The surface that the binder covered on its target, a flavodoxin-like domain-containing protein from unclassified Lachnoclostridium, was formed by several loops, the ends of two strands and the neighbouring helices. It mixed aromatic and methionine side chains with many charged ones. All structures and effects described here came from computational prediction rather than measurement, and real binding may differ.

The target had the sequence: MRICVIYESVTGNTRMLAEVIQKKYADMLTENPQEADVIFLGSWTDKGSFSEKMREQAEKIRGKKVFIFGTCGFGGSREYYERLFERAAALLDGSNEIIGHYYCQGKMPLSVKERYVFMLQEHPEDKRMQASLENFEEALTHPDQKDLDRLSELLDELKLA

The starting design, a 63-residue minibinder, was: MRILTEEEQKELLKVLKEYYGYEVKIRPYPGLMAYAYREDFPEPLAIAQLKPNGKFKIYNNEF

Here is the predicted structure of the unmutated complex.
Amino acid sequence: MRICVIYESVTGNTRMLAEVIQKKYADMLTENPQEADVIFLGSWTDKGSFSEKMREQAEKIRGKKVFIFGTCGFGGSREYYERLFERAAALLDGSNEIIGHYYCQGKMPLSVKERYVFMLQEHPEDKRMQASLENFEEALTHPDQKDLDRLSELLDELKLA
Amino acid sequence: MRILTEEEQKELLKVLKEYYGYEVKIRPYPGLMAYAYREDFPEPLAIAQLKPNGKFKIYNNEF
Repeated sequence: MRICVIYESVTGNTRMLAEVIQKKYADMLTENPQEADVIFLGSWTDKGSFSEKMREQAEKIRGKKVFIFGTCGFGGSREYYERLFERAAALLDGSNEIIGHYYCQGKMPLSVKERYVFMLQEHPEDKRMQASLENFEEALTHPDQKDLDRLSELLDELKLA
Repeated sequence: MRILTEEEQKELLKVLKEYYGYEVKIRPYPGLMAYAYREDFPEPLAIAQLKPNGKFKIYNNEF
């Protein structure tokens, strides 16, 4: 069995997940997607979906088993992660089989916090902006070891090794 | 600092619908800013600002 990991990472969050996958399947890796039986396809979150680069990669995949993974700065909603997964899954041609997925929170750049702080100065009582700042602070330590361990457990359940 | 006019807010809603592929809500802020949100989600999806060139800049903060 051959495994290919295809991903894009901007702030290092998605790379941390990709490295867990690569380490678990180190002896099975190929850099050529056409040689792979299983593709792990991962992206940071852009416009509520995969990045443009990763949308283009997803559309090229045919007849493979695919595991979808990603990161998002918003950590408070499992429902949102399912929406992210659904949008990523919709990119795949029907010849592919989706064998699993995993999303977790990831840290955001300081510029995100700076905008939240600026806006909160104007309306300190805004509950959504307060939640955003709290989420930013929570995200700083993510992906954390619990996130990585959960991914490792899901990979064990696939029984690919 | 001024707030987006009603017409500017209508244009922003159109831009955001094209950006996400579904309808979102906004809350305007001084400085020609607004955030985009959904009723069923506690955090803003993005922050937008009208720039001097007359176009909106969307700061997508999901990463």

In the starting model, binder residues Tyr29, Met33, Tyr35 and Ile47 gathered around target Met119, and both tyrosines hydrogen-bonded to target Asp126. A binder loop containing Phe41 ran past target Phe74 and Arg128, while the binder's C-terminus lay against the segment around target Thr45. Each variant was compared with the best design up to that point, termed the parent sequence.

Tyr20→Phe, in the binder's first helix, was predicted to weaken binding. Like the tyrosine, the phenylalanine packed against target Lys47 and hydrogen-bonded through its backbone to target Arg87. Elsewhere, binder Leu45 lost contact with target Tyr80. Removing the hydroxyl may have shifted the binder slightly, but the local contacts did not explain the result. Tyr20 was retained.

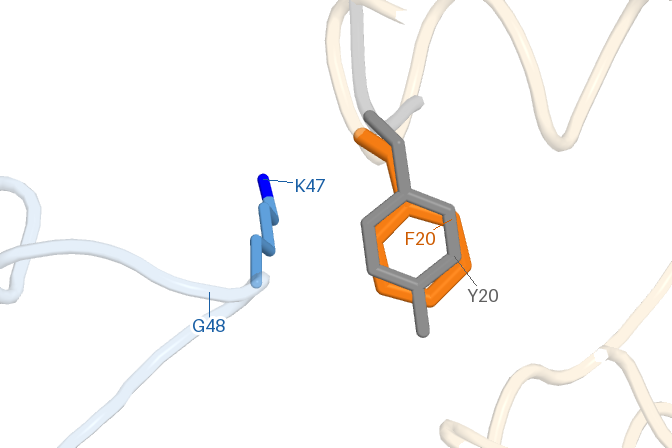
Tyr20→Phe beside target Lys47 and Gly48, with the old side chain in gray, the new one in orange and target residues in blue. Here and below, any dashes link polar atoms that lie close in one sampled model; the text follows the consensus of the predictions, so the two can differ.

Phe63→Lys, at the C-terminus, lowered predicted affinity. The phenylalanine had rested against target Trp44, Pro109 and Val112 and formed a main-chain hydrogen bond with target Thr45. Lysine kept only the Pro109 contact, and its main chain bonded to target Gly73 instead. Other contacts shifted too, including loss of the salt bridge between binder Arg27 and target Glu125. A flexible, charged side chain was probably a poor substitute for a ring in this nonpolar patch, and the mutation was discarded.

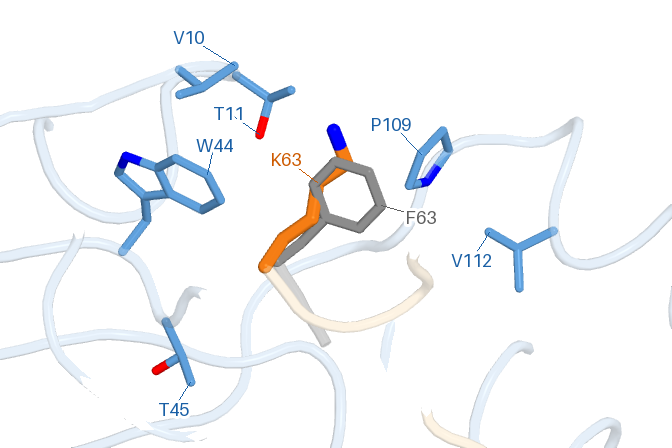
Phe63→Lys with target Val10, Thr11, Trp44, Thr45, Pro109 and Val112.

The Glu62→Ser variant was expected to be a weaker binder. This terminal-loop glutamate had packed against target Thr45, Phe74 and Tyr80, hydrogen-bonded to Tyr80 and the backbone of Gly48, and paired its main chain with that of Gly73. Serine replaced all of these with a hydrogen bond to the backbone of target Lys47, and contacts rearranged elsewhere. It was presumably too short to span the target loops that glutamate had linked. Glu62 stayed in place.

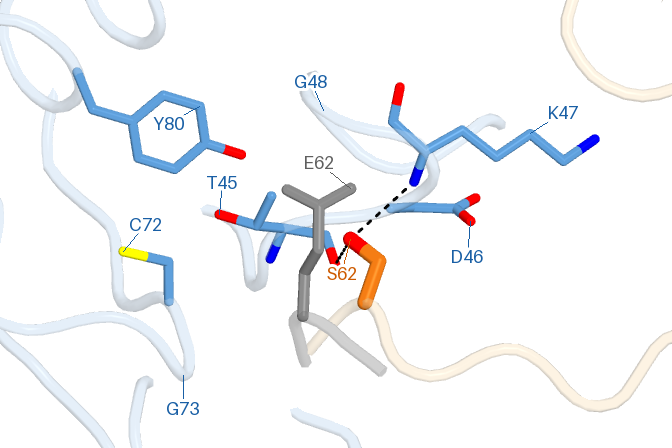
Glu62→Ser among target Thr45, Asp46, Lys47, Gly48, Cys72, Gly73 and Tyr80.

Glu43→Phe, in the loop between the binder's second and third strands, was predicted to strengthen binding greatly. The glutamate had touched target Phe74 and Asn135 without forming a salt bridge or hydrogen bond. Phenylalanine preserved both contacts and extended to Ala131 and Ser132 on the target helix. The gain plausibly came from replacing an unpaired charge, which is costly to shield from water, with a nonpolar group able to cover Phe74 and Ala131. This variant became the parent sequence.

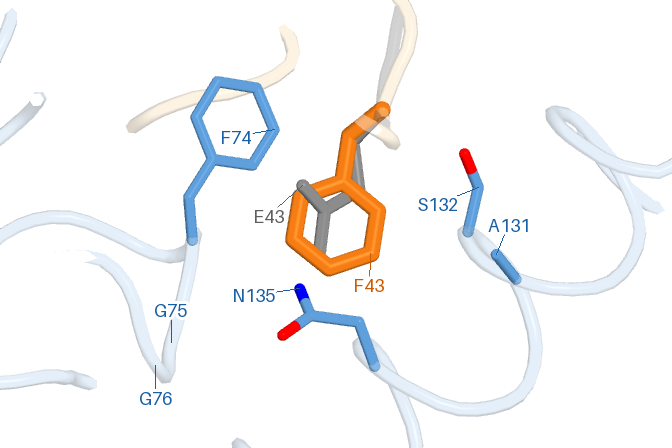
Glu43→Phe near target Phe74, Ala131, Ser132 and Asn135.

With Phe43→Leu at the same position, predicted binding was essentially unchanged. Leucine still met target Phe74, Ala131 and Asn135, though it did not reach Ser132. This suggested that the advantage over glutamate lay in hydrophobic bulk, and that neither an aromatic ring nor the Ser132 contact was required. Phe43 was carried forward.

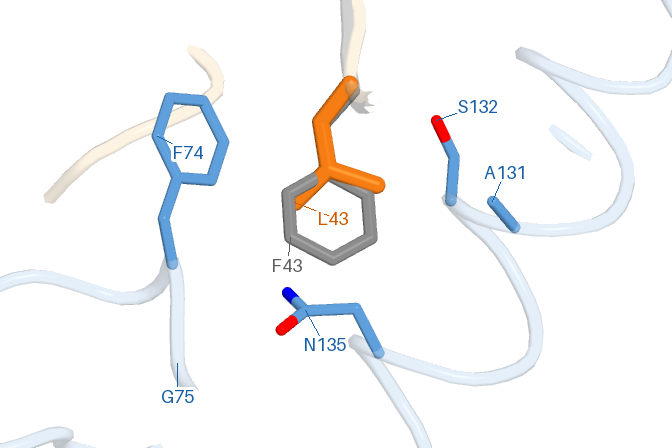
Phe43→Leu near target Phe74, Gly75, Ala131, Ser132 and Asn135.

Predicted affinity rose with Pro44→Val, the next position in the loop. Proline had packed only against target Arg128, whereas valine also reached Met129 and Ser132 and made a backbone hydrogen bond to Ser132. Proline lacks an amide hydrogen, so its replacement may have freed the backbone to form this bond, while the compact branched side chain fitted against the target. Binder Phe43 gave up its own Ser132 contact, and binder Glu39 lost a backbone hydrogen bond to target Arg128. The variant, carrying Glu43→Phe + Pro44→Val, became the new parent sequence.

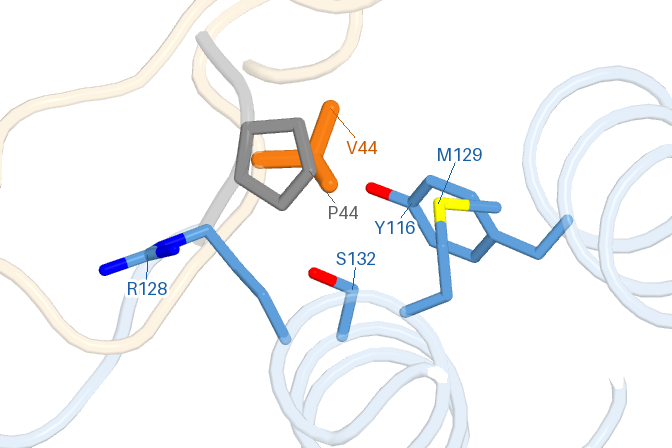
Pro44→Val with target Tyr116, Arg128, Met129 and Ser132.

Pro42→Glu, in the same loop, was predicted to be neutral. Both residues only grazed target Arg128 and Ala131, and the new carboxylate formed no salt bridge with the arginine. A few contacts disappeared elsewhere, including that of binder Tyr22 with target Arg83. Position 42 appeared too peripheral for the exchange to matter, and the proline was kept.

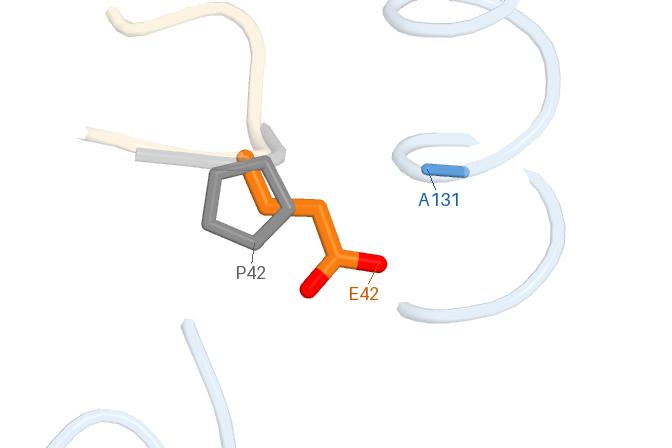
Pro42→Glu beside target Ala131.

Pro30→Arg, in the loop after the binder's first strand, left predicted affinity about level. Proline had simply leaned on target Glu122, and arginine added a salt bridge and a backbone hydrogen bond to that residue. Such pairs often contribute little when water competes for both partners, which may have been the case here. The mutation was not adopted.

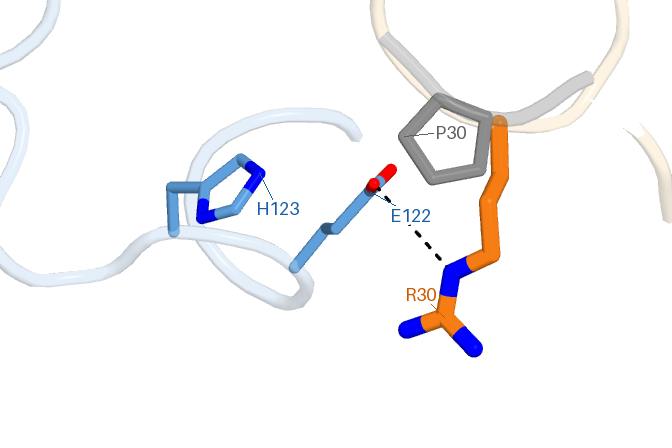
Pro30→Arg next to target Glu122 and His123.

Tyr37→Phe, on the binder's second strand, had no appreciable effect on predicted binding. Either ring lay against target Arg128, whose long side chain and flat guanidinium group suit an aromatic neighbour. The hydroxyl had made no hydrogen bond to the target and seemed dispensable. The parent sequence remained the same.

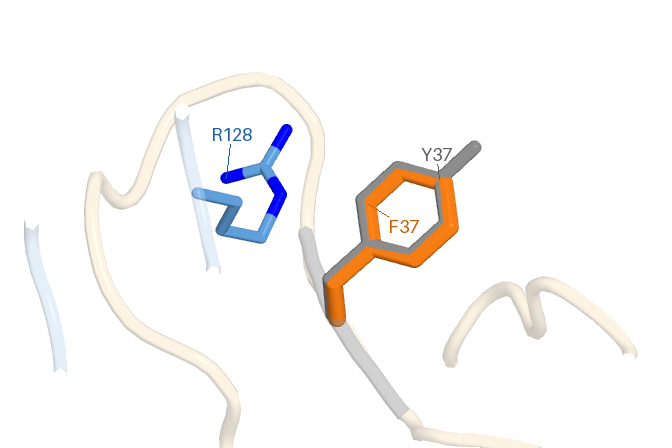
Tyr37→Phe against target Arg128.

Val44→Phe was predicted to be strongly deleterious. The phenylalanine kept valine's contacts with target Arg128, Met129 and Ser132, including the backbone hydrogen bond, and also reached target Tyr116. Binder Arg38 even gained a salt bridge with target Glu79. The contacts alone therefore did not account for the decline. One possibility was that the ring was too large for a space that suited valine and strained the surrounding fit. Val44 was retained.

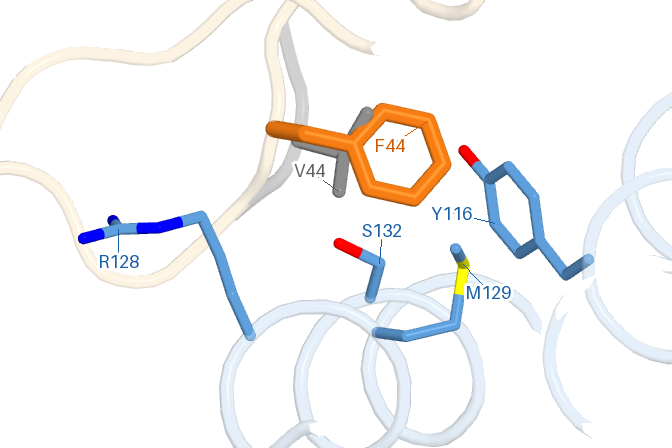
Val44→Phe with target Tyr116, Arg128, Met129 and Ser132.

The Met33→Leu variant, altered on the second strand, was expected to bind about as well as the parent sequence. Methionine had covered target Phe118 and Met119, while the shorter leucine touched only Met119, and binder Tyr22 lost contact with target Arg83. The reach to Phe118 apparently contributed little. Met33 was kept.

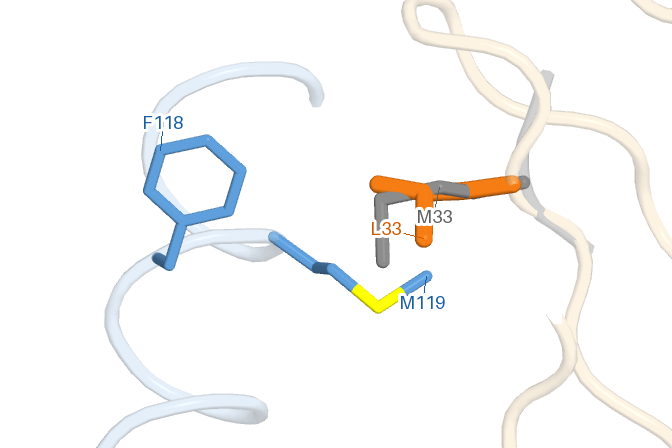
Met33→Leu beside target Phe118 and Met119.

Predicted binding was unchanged by Pro30→Ser. In place of proline's packing, serine hydrogen-bonded to target Glu122 through both its side chain and its backbone. Binder Tyr22 and Glu62 lost contact with target Arg83 and Lys47, respectively. As with arginine, polar bonds to Glu122 brought no evident net gain, so the proline remained.

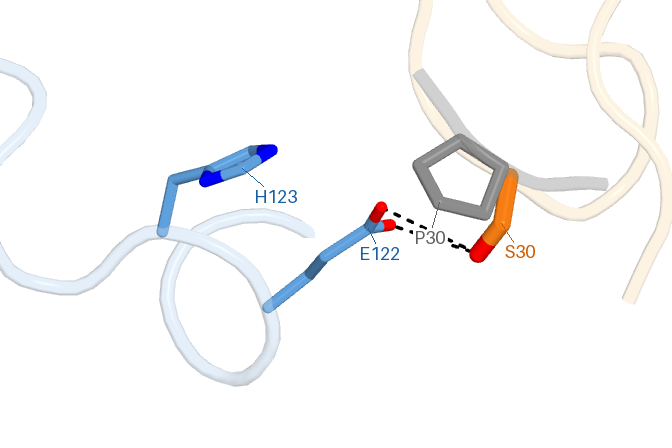
Pro30→Ser next to target Glu122 and His123.

Tyr37→Trp was predicted neither to strengthen nor to weaken binding. The larger indole packed against target Arg128, as tyrosine had, and found no further partner. All three aromatic residues thus seemed to serve equally at this position, and Tyr37 was carried forward.

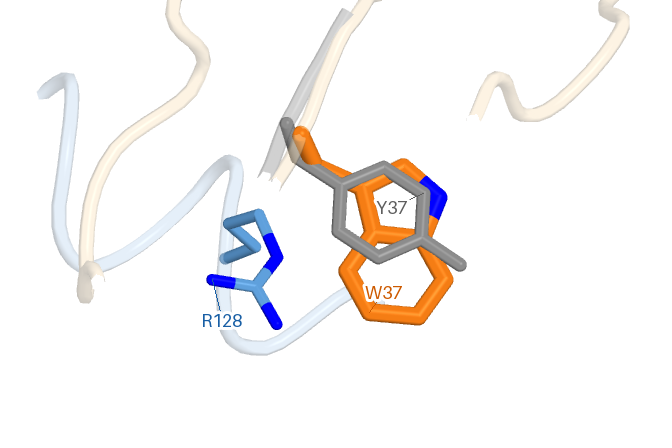
Tyr37→Trp against target Arg128.

For Asn60→Leu, in the binder's terminal loop, predicted affinity held steady. Asparagine had hydrogen-bonded to the backbone of target Thr45 and Lys47. Leucine gave up these bonds and packed against target Trp44, while keeping a backbone hydrogen bond to target Arg115. Among the accompanying changes, binder Phe63 exchanged its contact with Trp44 for one with target Thr11, and binder Asn61 gained a hydrogen bond to target Tyr116. Gains and losses may have cancelled, and the mutation was set aside.

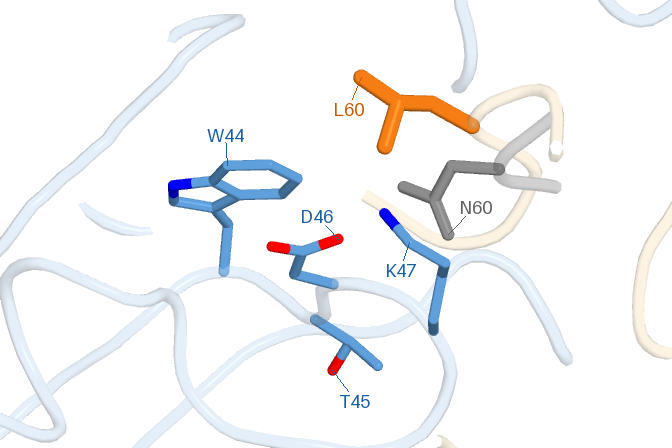
Asn60→Leu with target Trp44, Thr45, Asp46 and Lys47.

Arg38→Lys, just after the second strand, was predicted to be neutral. The arginine had sat close to the like charge of target Arg83. Lysine avoided that close approach and kept the backbone hydrogen bond to target Arg128, although binder Tyr22 and Asn60 lost interactions with target Arg83 and Lys47, respectively. Any relief of repulsion was probably small or offset, and Arg38 was retained.

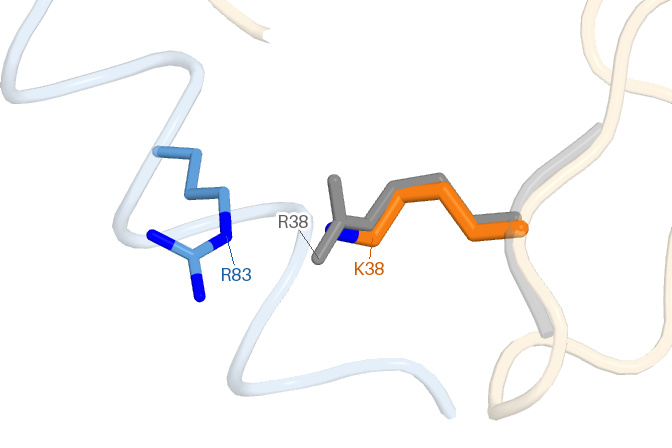
Arg38→Lys near target Arg83.

Met33→His left predicted binding much as it was. Histidine made only marginal contact with target Phe118 and Met119, against which methionine had packed, and binder Asn61 gained a contact with target Val112. Together with the leucine variant, this suggested that the interface depended little on position 33. The mutation was not kept.

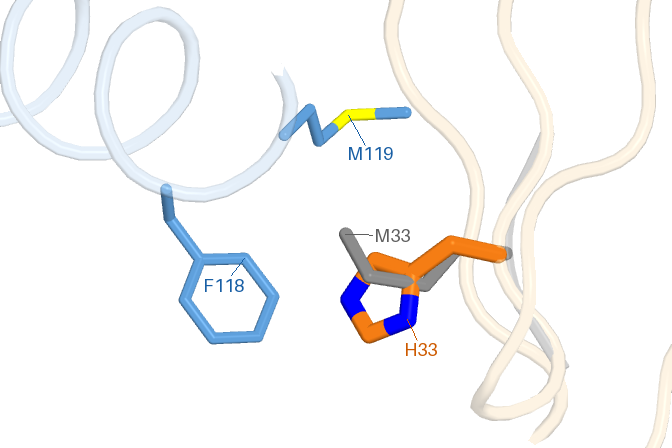
Met33→His beside target Phe118 and Met119.

The best design overall carried Glu43→Phe + Pro44→Val. Its interface was modelled with confidence, and it was expected to be a much stronger binder than the starting design.

Its sequence was: MRILTEEEQKELLKVLKEYYGYEVKIRPYPGLMAYAYREDFPFVLAIAQLKPNGKFKIYNNEF

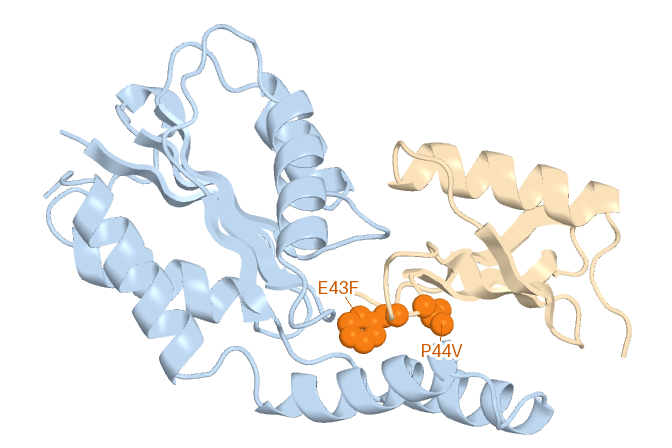
The final complex, with the target in pale blue, the binder in pale orange and the side chains that differ from the starting design as orange spheres.

Taken together, the predictions favored a hydrophobic residue, phenylalanine or leucine, at binder position 43 against target Phe74 and Ala131. At position 44 they favored a compact valine, packed against target Arg128 and Met129 with its backbone bonded to Ser132. They also favored keeping Tyr20 beside target Lys47, Glu62 with its hydrogen bonds to target Gly48, Gly73 and Tyr80, and Phe63 on the nonpolar patch of target Trp44, Pro109 and Val112. Binder Tyr29, Tyr35, Phe41 and Ile47 made extensive modelled contacts but were never varied, so their importance remained untested. Any of the aromatic residues tried at position 37 sufficed against target Arg128, and positions 30, 33, 38, 42 and 60 tolerated their substitutions without predicted benefit. The choices to avoid, according to the predictions, were glutamate at 43, proline or especially a bulky ring at 44, loss of the hydroxyl at 20, a short serine at 62 and a charged lysine at 63.